# Substitutions in a minibinder against glutamyl-tRNA amidotransferase

An arginine sits among lysines and methionines on a largely helical face of the target, a glutamyl-tRNA amidotransferase from the Patescibacteria group, or possibly one domain of it. Every structure and binding outcome here comes from computation, with nothing measured.

Target: MSIVNQVTDDMKAAMKAQEAAKLSTIRMLKTALKNRQIELMHELTDDEALAVIRTQIKQLKDSLDSFMSAGRNDLAEPLHAEIATLEAYLPAQMDDATLAAKVKEALAEAGLTAKADMGRAMGVAMKAVAGLADGGRVKKAVESALV

Starting minibinder: DRFRERFDRLVEELREALRAAGGDEEELEARLERLEELIRRGPPLKEIAQEWVVNFDFIYDKPYNRLSPEALERLEAIDEEFDRELAREIRRRR

The predicted pose of the binder on its target:
């Protein structure tokens, strides 16, 4: 079953279970998937759907950080559940040891060793983890690997 | 033109479903008329999809707890048909 179909089925289940917040989150994801499908002019592959989901998660995490920094924990609180709902679609995340090894290997292969290379190092590292670790975790691993 | 006919039917089905669920507010009618106007003009698919979602946001932002399970299932069936029509039109334009 495709990820797009799983999202549709989960939306139906949330409606039937009367889970308002979960339904709202899944419906917003379905809208983002529709918009991406129109931009690409073809039905989404699972990889394309996962990219949309990761983008939605990043936006929610950025909003969470912003609300917490502004002292608005009332607005931040529901975002935890929304993020958890979307993260359930992602494949199993890479553990810290595997992440550090993958990043170190990718940077060594690209010949990137200096902190001045941070931008290119992030690009290489993000490609190497293939979405199995979020950008914040990757950034920390890259910073640790660069001198 | 076949695309317009199918979407006009879907808009009417959506209107009927929302009225049966107790929605007859002026804002809902204005939103549906905007969607019909977009369809008539020979529309950018993204604008139609966004406006379609706005109609469903109106339902979900009002406590859907007031809607029967039957009404919710009908609305979901209409949304699924919209998704099929959108996919068909995307393939036609490729």
């Amino acid at each position: 079953m495709s990820i797009v179909n799983q999202v549709t089925d989960d939306m139906k289940a949330a409606m039937k279970a009367q889970e308002a917040a979960k339904l709202s989150t899944i419906r917003m994801l379905k809208t983002a998937l529709k918009n991406r499908q129109i931009e690409l002019m073809h039905e989404l592959t699972d990889d394309e759907a996962l990219a949309v989901i990761r983008t939605q998660i990043k936006q929610l995490k950025d909003s969470l950080d912003s609300f917490m920094s502004a002292g608005r924990n009332d607005l931040a609180e529901p975002l935890h559940a929304e993020i958890a709902t979307l993260e359930a679609y992602l494949p199993a995340q890479m553990d810290d040891a595997t992440l550090a090894a993958k990043v170190k290997e990718a940077l060594a292969e690209a010949g990137l060793t200096a902190k001045a290379d941070m931008g290119r190092a992030m690009g290489v590292a993000m490609k190497a983890v293939a979405g199995l670790a979020d950008g914040g975790r990757v950034k920390k691993a890259v910073e640790s690997a660069l001198v | 033109d076949r695309f317009r006919e199918r979407f006009d039917r879907l808009v009417e089905e959506l209107r009927e479903a929302l009225r049966a669920a107790g929605g007859d507010e002026e804002e809902l009618e204005a939103r549906l008329e905007r969607l019909e106007e977009l369809i008539r003009r020979g529309p950018p698919l993204k604008e139609i999809a966004q406006e379609w979602v706005v109609n469903f946001d109106f339902i979900y932002d009002k406590p859907y707890n007031r809607l029967s399970p039957e009404a919710l299932e009908r609305l979901e069936a209409i949304d699924e048909e919209f998704d099929r029509e959108l996919a068909r039109e995307i393939r036609r334009r490729r």

The binder meets the target mainly through helices 3 and 4. Each mutant is built on and compared with the incumbent, the best design so far. Substitutions are always in the binder.

## 1. p.Leu86Pro

Leu86, in helix 4, rests against target Ile38. The substitution makes predicted binding much weaker. No reliable pose emerges, plausibly because proline lacks the backbone NH that the helix needs.

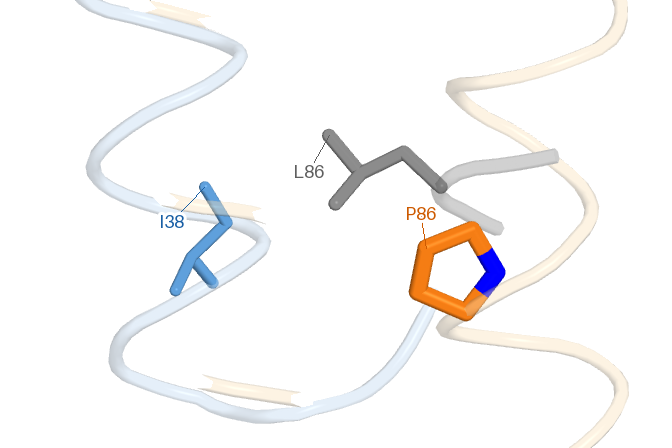
p.Leu86Pro near target Ile38, with the old side chain gray, the new one orange and target residues blue. These views use one predicted model apiece and draw its polar contacts as dashes; the text follows the consensus of the predictions, so the two can differ.

## 2. p.Tyr64Phe and p.Glu80Tyr

Loop residue Tyr64 has no consistent target contact, while Glu80 in helix 4 forms a salt bridge with target Lys12. Honestly, this mutant looks like a step backward in predicted binding. Its pose is uncertain. Losing the charge pair may matter, but neither substitution is isolated.

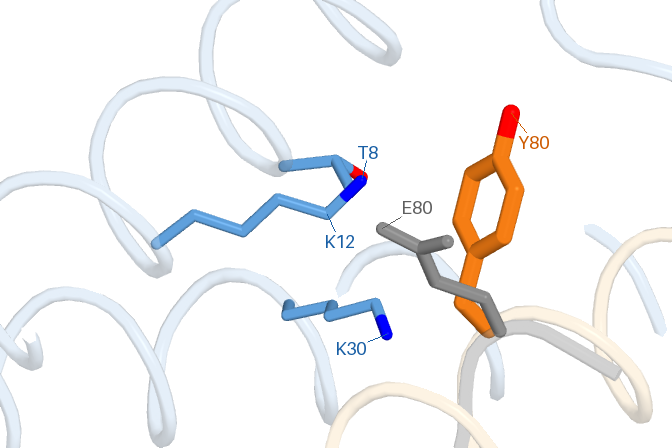
p.Glu80Tyr with target Thr8, Lys12 and Lys30.

## 3. p.Tyr60Val

Tyr60, in helix 3, lies against target Leu23 and Arg27. Here's what valine does: it raises predicted affinity greatly. Val60 keeps the Arg27 contact, binder Glu76 gains a salt bridge to that arginine, and binder Lys46 gains a hydrogen bond to the target's Glu39 backbone. The smaller side chain may let the helices settle closer. This mutant becomes the incumbent.

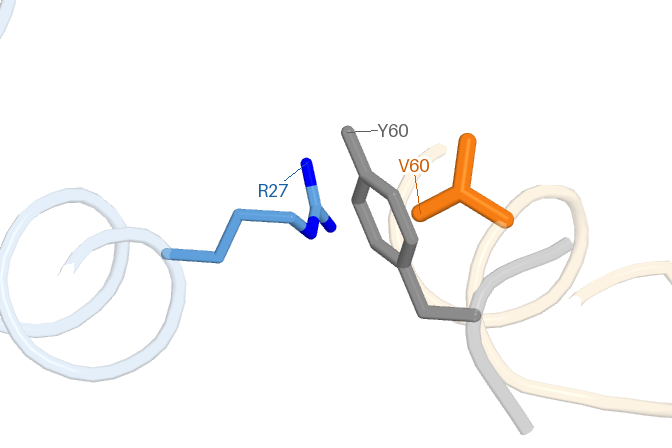
p.Tyr60Val with target Arg27, the old binder superposed on the new pose.

## 4. p.Lys46Met and p.Val53Gln

In helix 3, Lys46 touches target Ile38, Glu39 and Met41 and hydrogen-bonds to the Glu39 backbone, while Val53 meets target Lys34. Predicted affinity after these substitutions stands below the incumbent's.

Met46 touches Asn35 and Ile38, and Gln53 hydrogen-bonds to Lys34. The pose shifts, bringing binder Tyr64 to target Met15 and Gln18, while binder Ala49 and Gln50 leave Ile38. Methionine cannot replace lysine's hydrogen bond, a possible cause, though either substitution could be responsible.

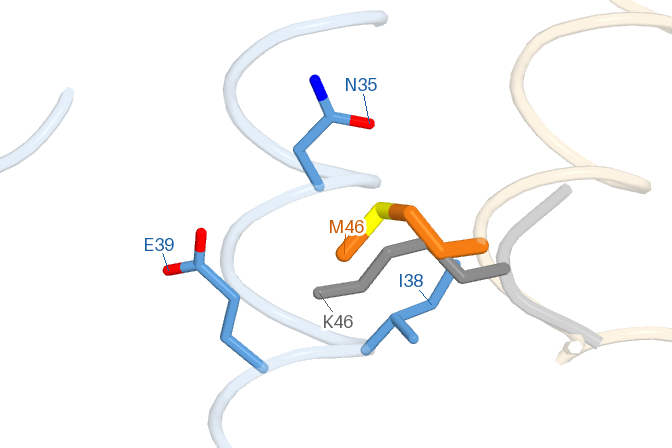
p.Lys46Met with target Asn35, Ile38 and Glu39, the old binder superposed on the new pose.

## 5. p.Gln50Phe

Gln50, in helix 3, leans on target Ile38. I'd call this substitution neutral for predicted binding. The ring also reaches Asn35 and Glu39, but these polar neighbors probably offer it little. The incumbent stays.

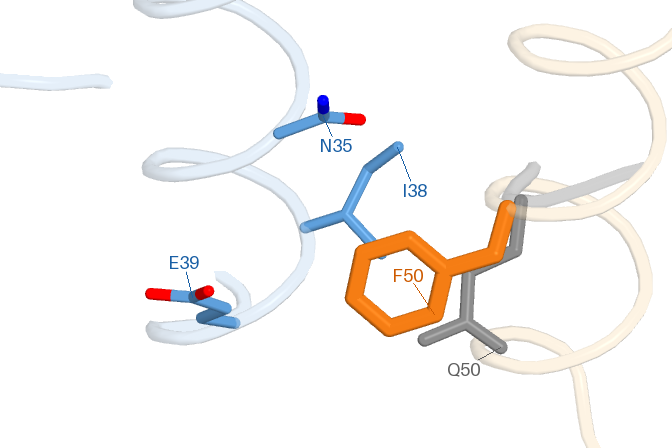
p.Gln50Phe with target Asn35, Ile38 and Glu39.

## 6. p.Val53Tyr and p.Pro69Asp

Val53 contacts target Lys34, and Pro69 in helix 4 grazes target Gln18. Together the substitutions make predicted binding much weaker.

Tyr53 spans Lys34 and Ile38, while Asp69 still only grazes Gln18. Binder Asp79 and Asp83 lose their salt bridges to Lys34, and Lys46 loses its hydrogen bond. The ring may crowd Lys34 away from its partners, although Asp69 could contribute.

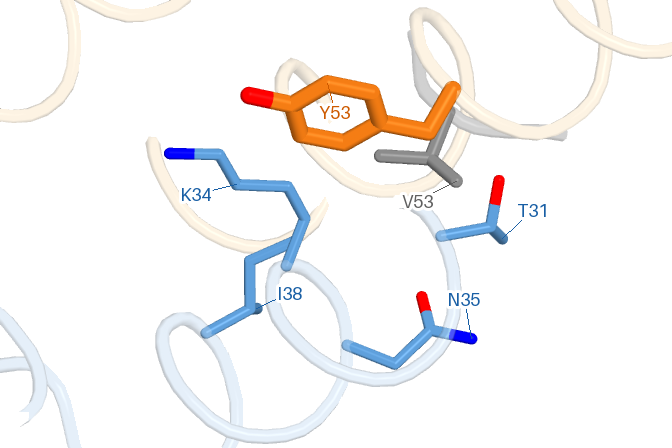
p.Val53Tyr with target Thr31, Lys34, Asn35 and Ile38.

## 7. p.Arg94Gln

The binder's terminal Arg94 brushes target His42. Honestly, this mutant looks like a wash in the predictions. Gln94 hydrogen-bonds to the target's Met41 backbone, while binder Leu72 loses target Met15. A bond at a presumably mobile chain end may be worth little. Arg94 stays.

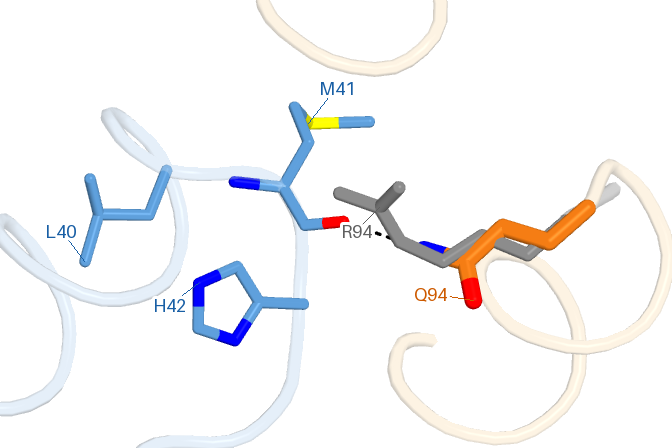
p.Arg94Gln with target Leu40, Met41 and His42.

## 8. p.Lys46Tyr

Lys46 lies along target Ile38 and Met41 and bonds to the Glu39 backbone. Here's what tyrosine does: it lowers predicted affinity sharply. Tyr46 retains only a glancing contact with Ile38. As with Met46, the hydrogen bond disappears, suggesting that this spot suits a flexible chain tipped with a charged donor.

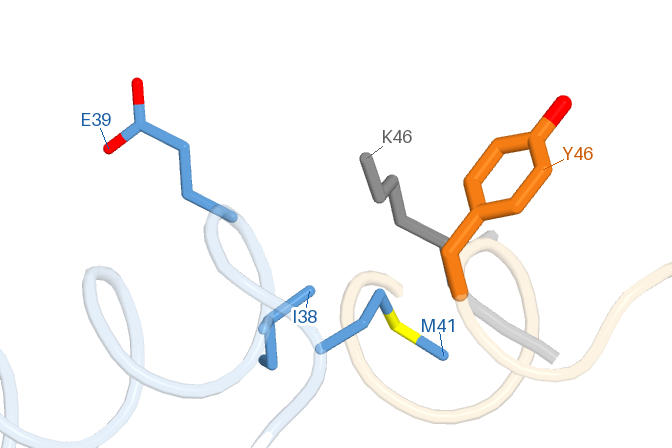
p.Lys46Tyr with target Ile38, Glu39 and Met41.

## 9. p.Glu73Phe and p.Ala87Met

In helix 4, Glu73 skims target Met15 and Ala87 touches target Glu43. Predicted affinity after these substitutions stands above the incumbent's.

Phe73 covers Lys12, Met15 and Lys16, Met87 reaches Gln37, His42 and Glu43, and binder Pro69 settles against target Gln18. Both new side chains plausibly bury more surface, the ring using methionine and the nonpolar stems of the lysines. Their contributions cannot be separated, and both pass into the new incumbent.

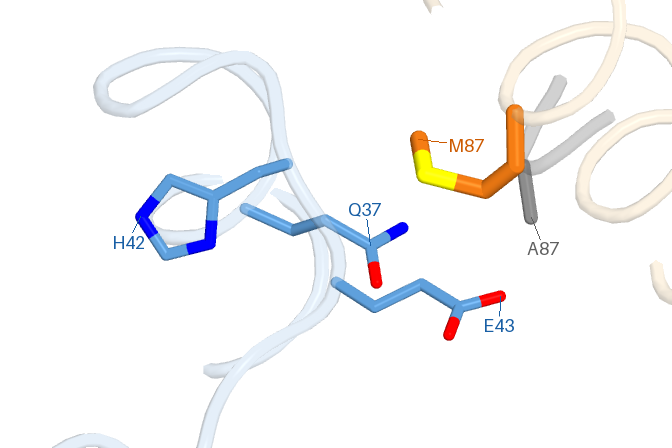
p.Ala87Met with target Gln37, His42 and Glu43.

## 10. p.Leu72Phe and p.Arg94Gln

Leu72, in helix 4, rests on target Met15, and Arg94 brushes target Met41 and His42. I'd call the pair neutral for predicted binding.

Phe72 adds Met11 and Arg27, while Gln94 only grazes Met41. Binder Pro69 trades Gln18 for Met15, Glu76 leaves Met15, and Asp83 loses its Lys34 salt bridge. Gains and losses may cancel, and neither substitution is kept.

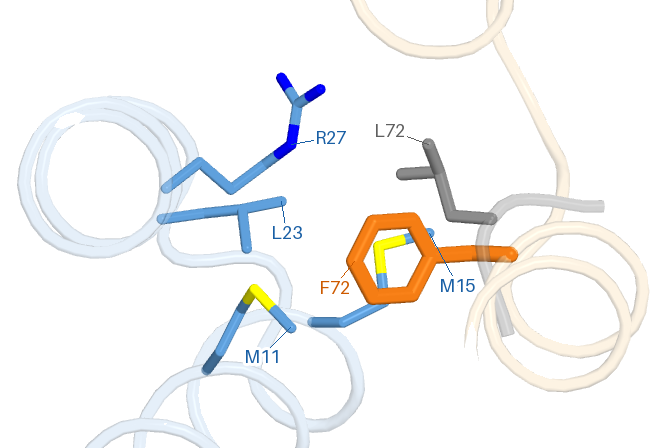
p.Leu72Phe with target Met11, Met15, Leu23 and Arg27.

## 11. p.Arg94Gln

This time Arg94, lightly touching target Met41 and His42, changes alone in the current incumbent. The substitution makes predicted binding essentially no different. Gln94 stays at the fringe of Met41, again suggesting that the terminus contributes little.

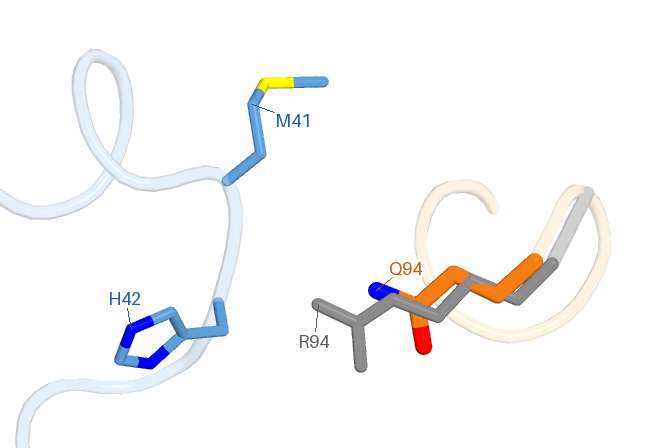
p.Arg94Gln with target Met41 and His42.

## 12. p.Gly22Leu and p.Asp83Phe

Loop residue Gly22 has no lasting target contact. Asp83, in helix 4, pairs with target Lys34 and hydrogen-bonds to Gln37. Honestly, the predictions make this mutant look like a wash.

Leu22 also lacks a lasting contact, while Phe83 lies against Lys34 and Ile38. Helix 3 loses contacts with Met41 and Lys34, along with Asp57's salt bridge to Arg27. New nonpolar packing may offset these losses. The incumbent stays.

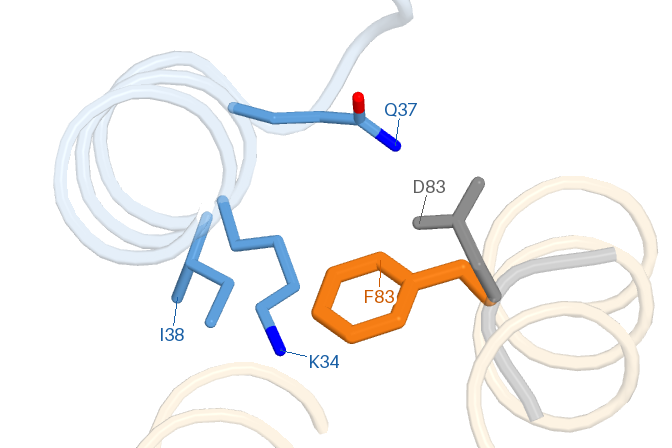
p.Asp83Phe with target Lys34, Gln37 and Ile38.

## 13. p.Asp61Asn

Asp61, in helix 3, forms a salt bridge with target Arg27. Here's what asparagine does: it leaves predicted affinity about unchanged. Asn61 hardly reaches Arg27, and binder Asp57 gains packing against target Thr31. Arg27 still has Asp57 and Glu76 as partners, which may make this charge dispensable. Asp61 stays.

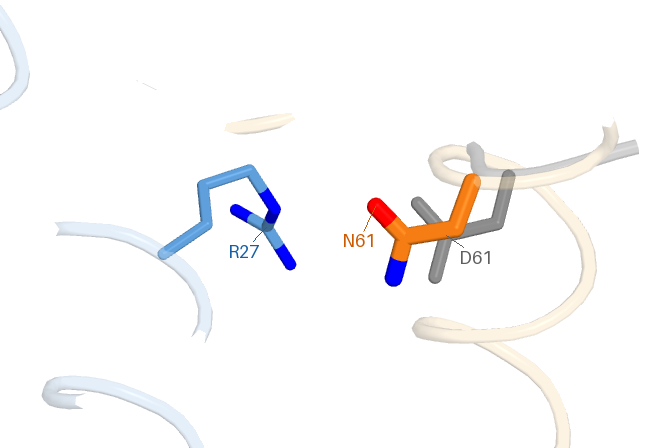
p.Asp61Asn with target Arg27.

## 14. p.Phe7Leu and p.Gln50Phe

Phe7, in helix 1, makes no regular target contact, and Gln50 meets target Ile38. Predicted affinity after these substitutions stands roughly level with the incumbent's. Leu7 remains outside the interface, and Phe50 touches Asn35 and Ile38. Again the ring seems to add little, and neither substitution is kept.

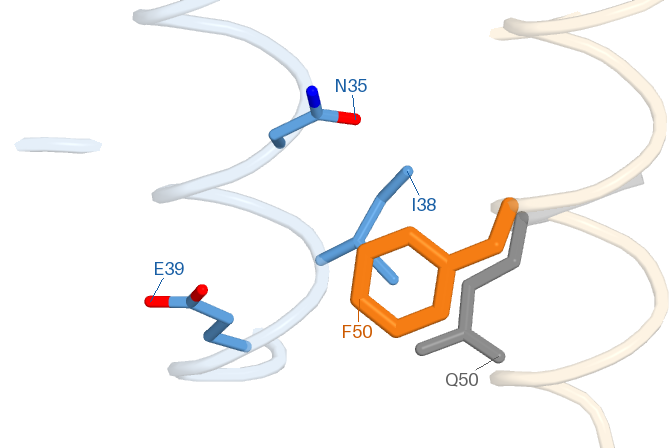
p.Gln50Phe with target Asn35, Ile38 and Glu39.

## 15. p.Phe56Arg and p.Leu72Tyr

Phe56, in helix 3, grazes target Arg27 and Lys30, while Leu72 contacts target Met15. I'd call this pair a heavy loser for predicted binding.

Arg56 finds no stable target partner. Tyr72 touches Met15, Leu23 and Arg27, hydrogen-bonding to the arginine, while binder Leu45, Val53 and Pro69 lose their former partners. Since Phe72 is tolerated, I suspect Arg56, which puts positive charge near a positive patch and may disturb the binder's own packing. Tyrosine's hydroxyl cannot be ruled out.

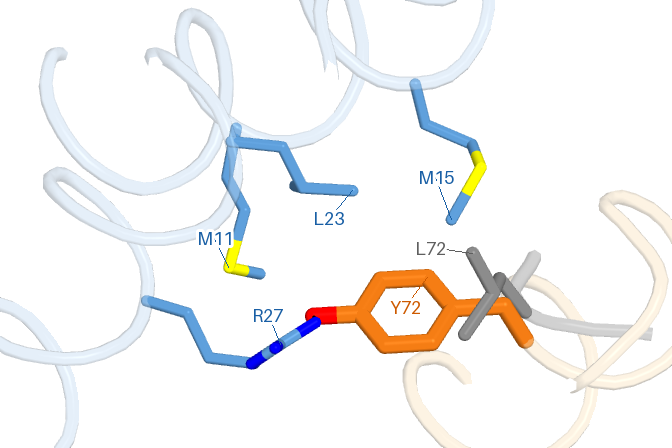
p.Leu72Tyr with target Met11, Met15, Leu23 and Arg27.

## 16. p.Leu86Phe

In the incumbent, Leu86 only skims target Ile38. The substitution makes predicted binding about the same. Phe86 contacts Ile38 and Met41, while binder Tyr64 replaces Val60 against target Arg27. Tolerance of this ring suggests that proline's problem lies in the backbone. Leu86 stays.

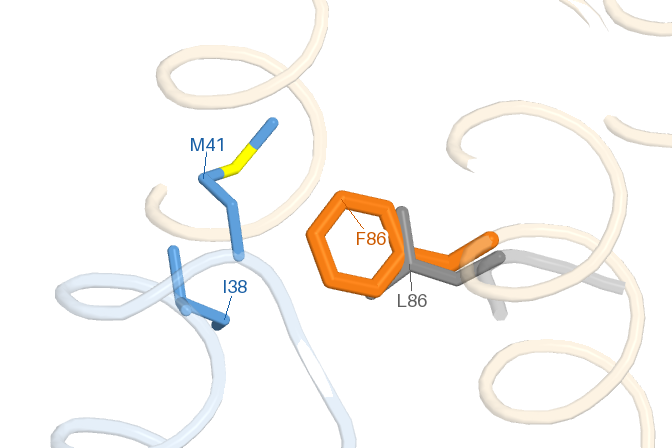
p.Leu86Phe with target Ile38 and Met41.

## What the target wants

The best design is mutant 9, carrying p.Tyr60Val, p.Glu73Phe and p.Ala87Met. It has a confidently modelled interface and far better predicted binding than the start.

Final sequence: DRFRERFDRLVEELREALRAAGGDEEELEARLERLEELIRRGPPLKEIAQEWVVNFDFIVDKPYNRLSPEALFRLEAIDEEFDRELMREIRRRR

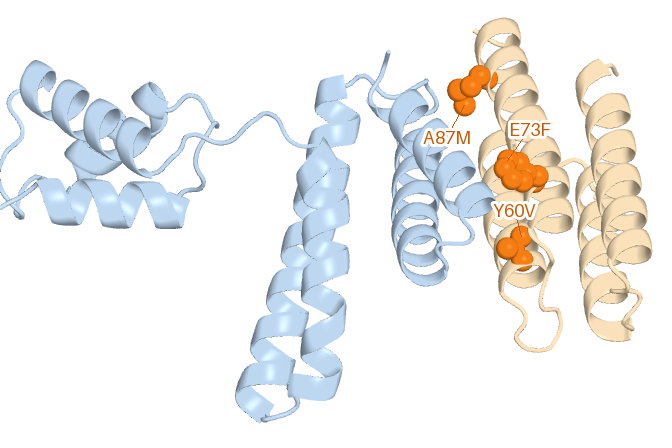
The final complex, with the target pale blue, the binder pale orange and side chains differing from the start as orange spheres.

The predictions favor acidic side chains facing the target's positive patch. Binder Asp57 and Glu76 meet Arg27, Glu76 and Asp79 meet Lys30, Asp79 and Asp83 meet Lys34, and Glu80 meets Lys12. Not every pair is essential, since Asp61 and Asp83 can each be replaced at little apparent cost. Beside Arg27, binder position 60 does much better with compact valine than with tyrosine.

On either side of this patch, the predictions favor nonpolar packing. Binder Leu72 and Phe73 cover target Met15, while Leu45, Ala49, Ile90 and Met87 meet the region from target Gln37 to Glu43. There, binder Lys46 supplies a flexible donor for the Glu39 backbone, and Arg91 pairs with Glu43.

They argue against proline at binder position 86 and against replacing Lys46. Less certainly, because those substitutions come in pairs, they disfavor enlarging Val53, adding positive charge at 56 or removing Glu80. Rings at 50 or 86 add contacts without improving predicted affinity.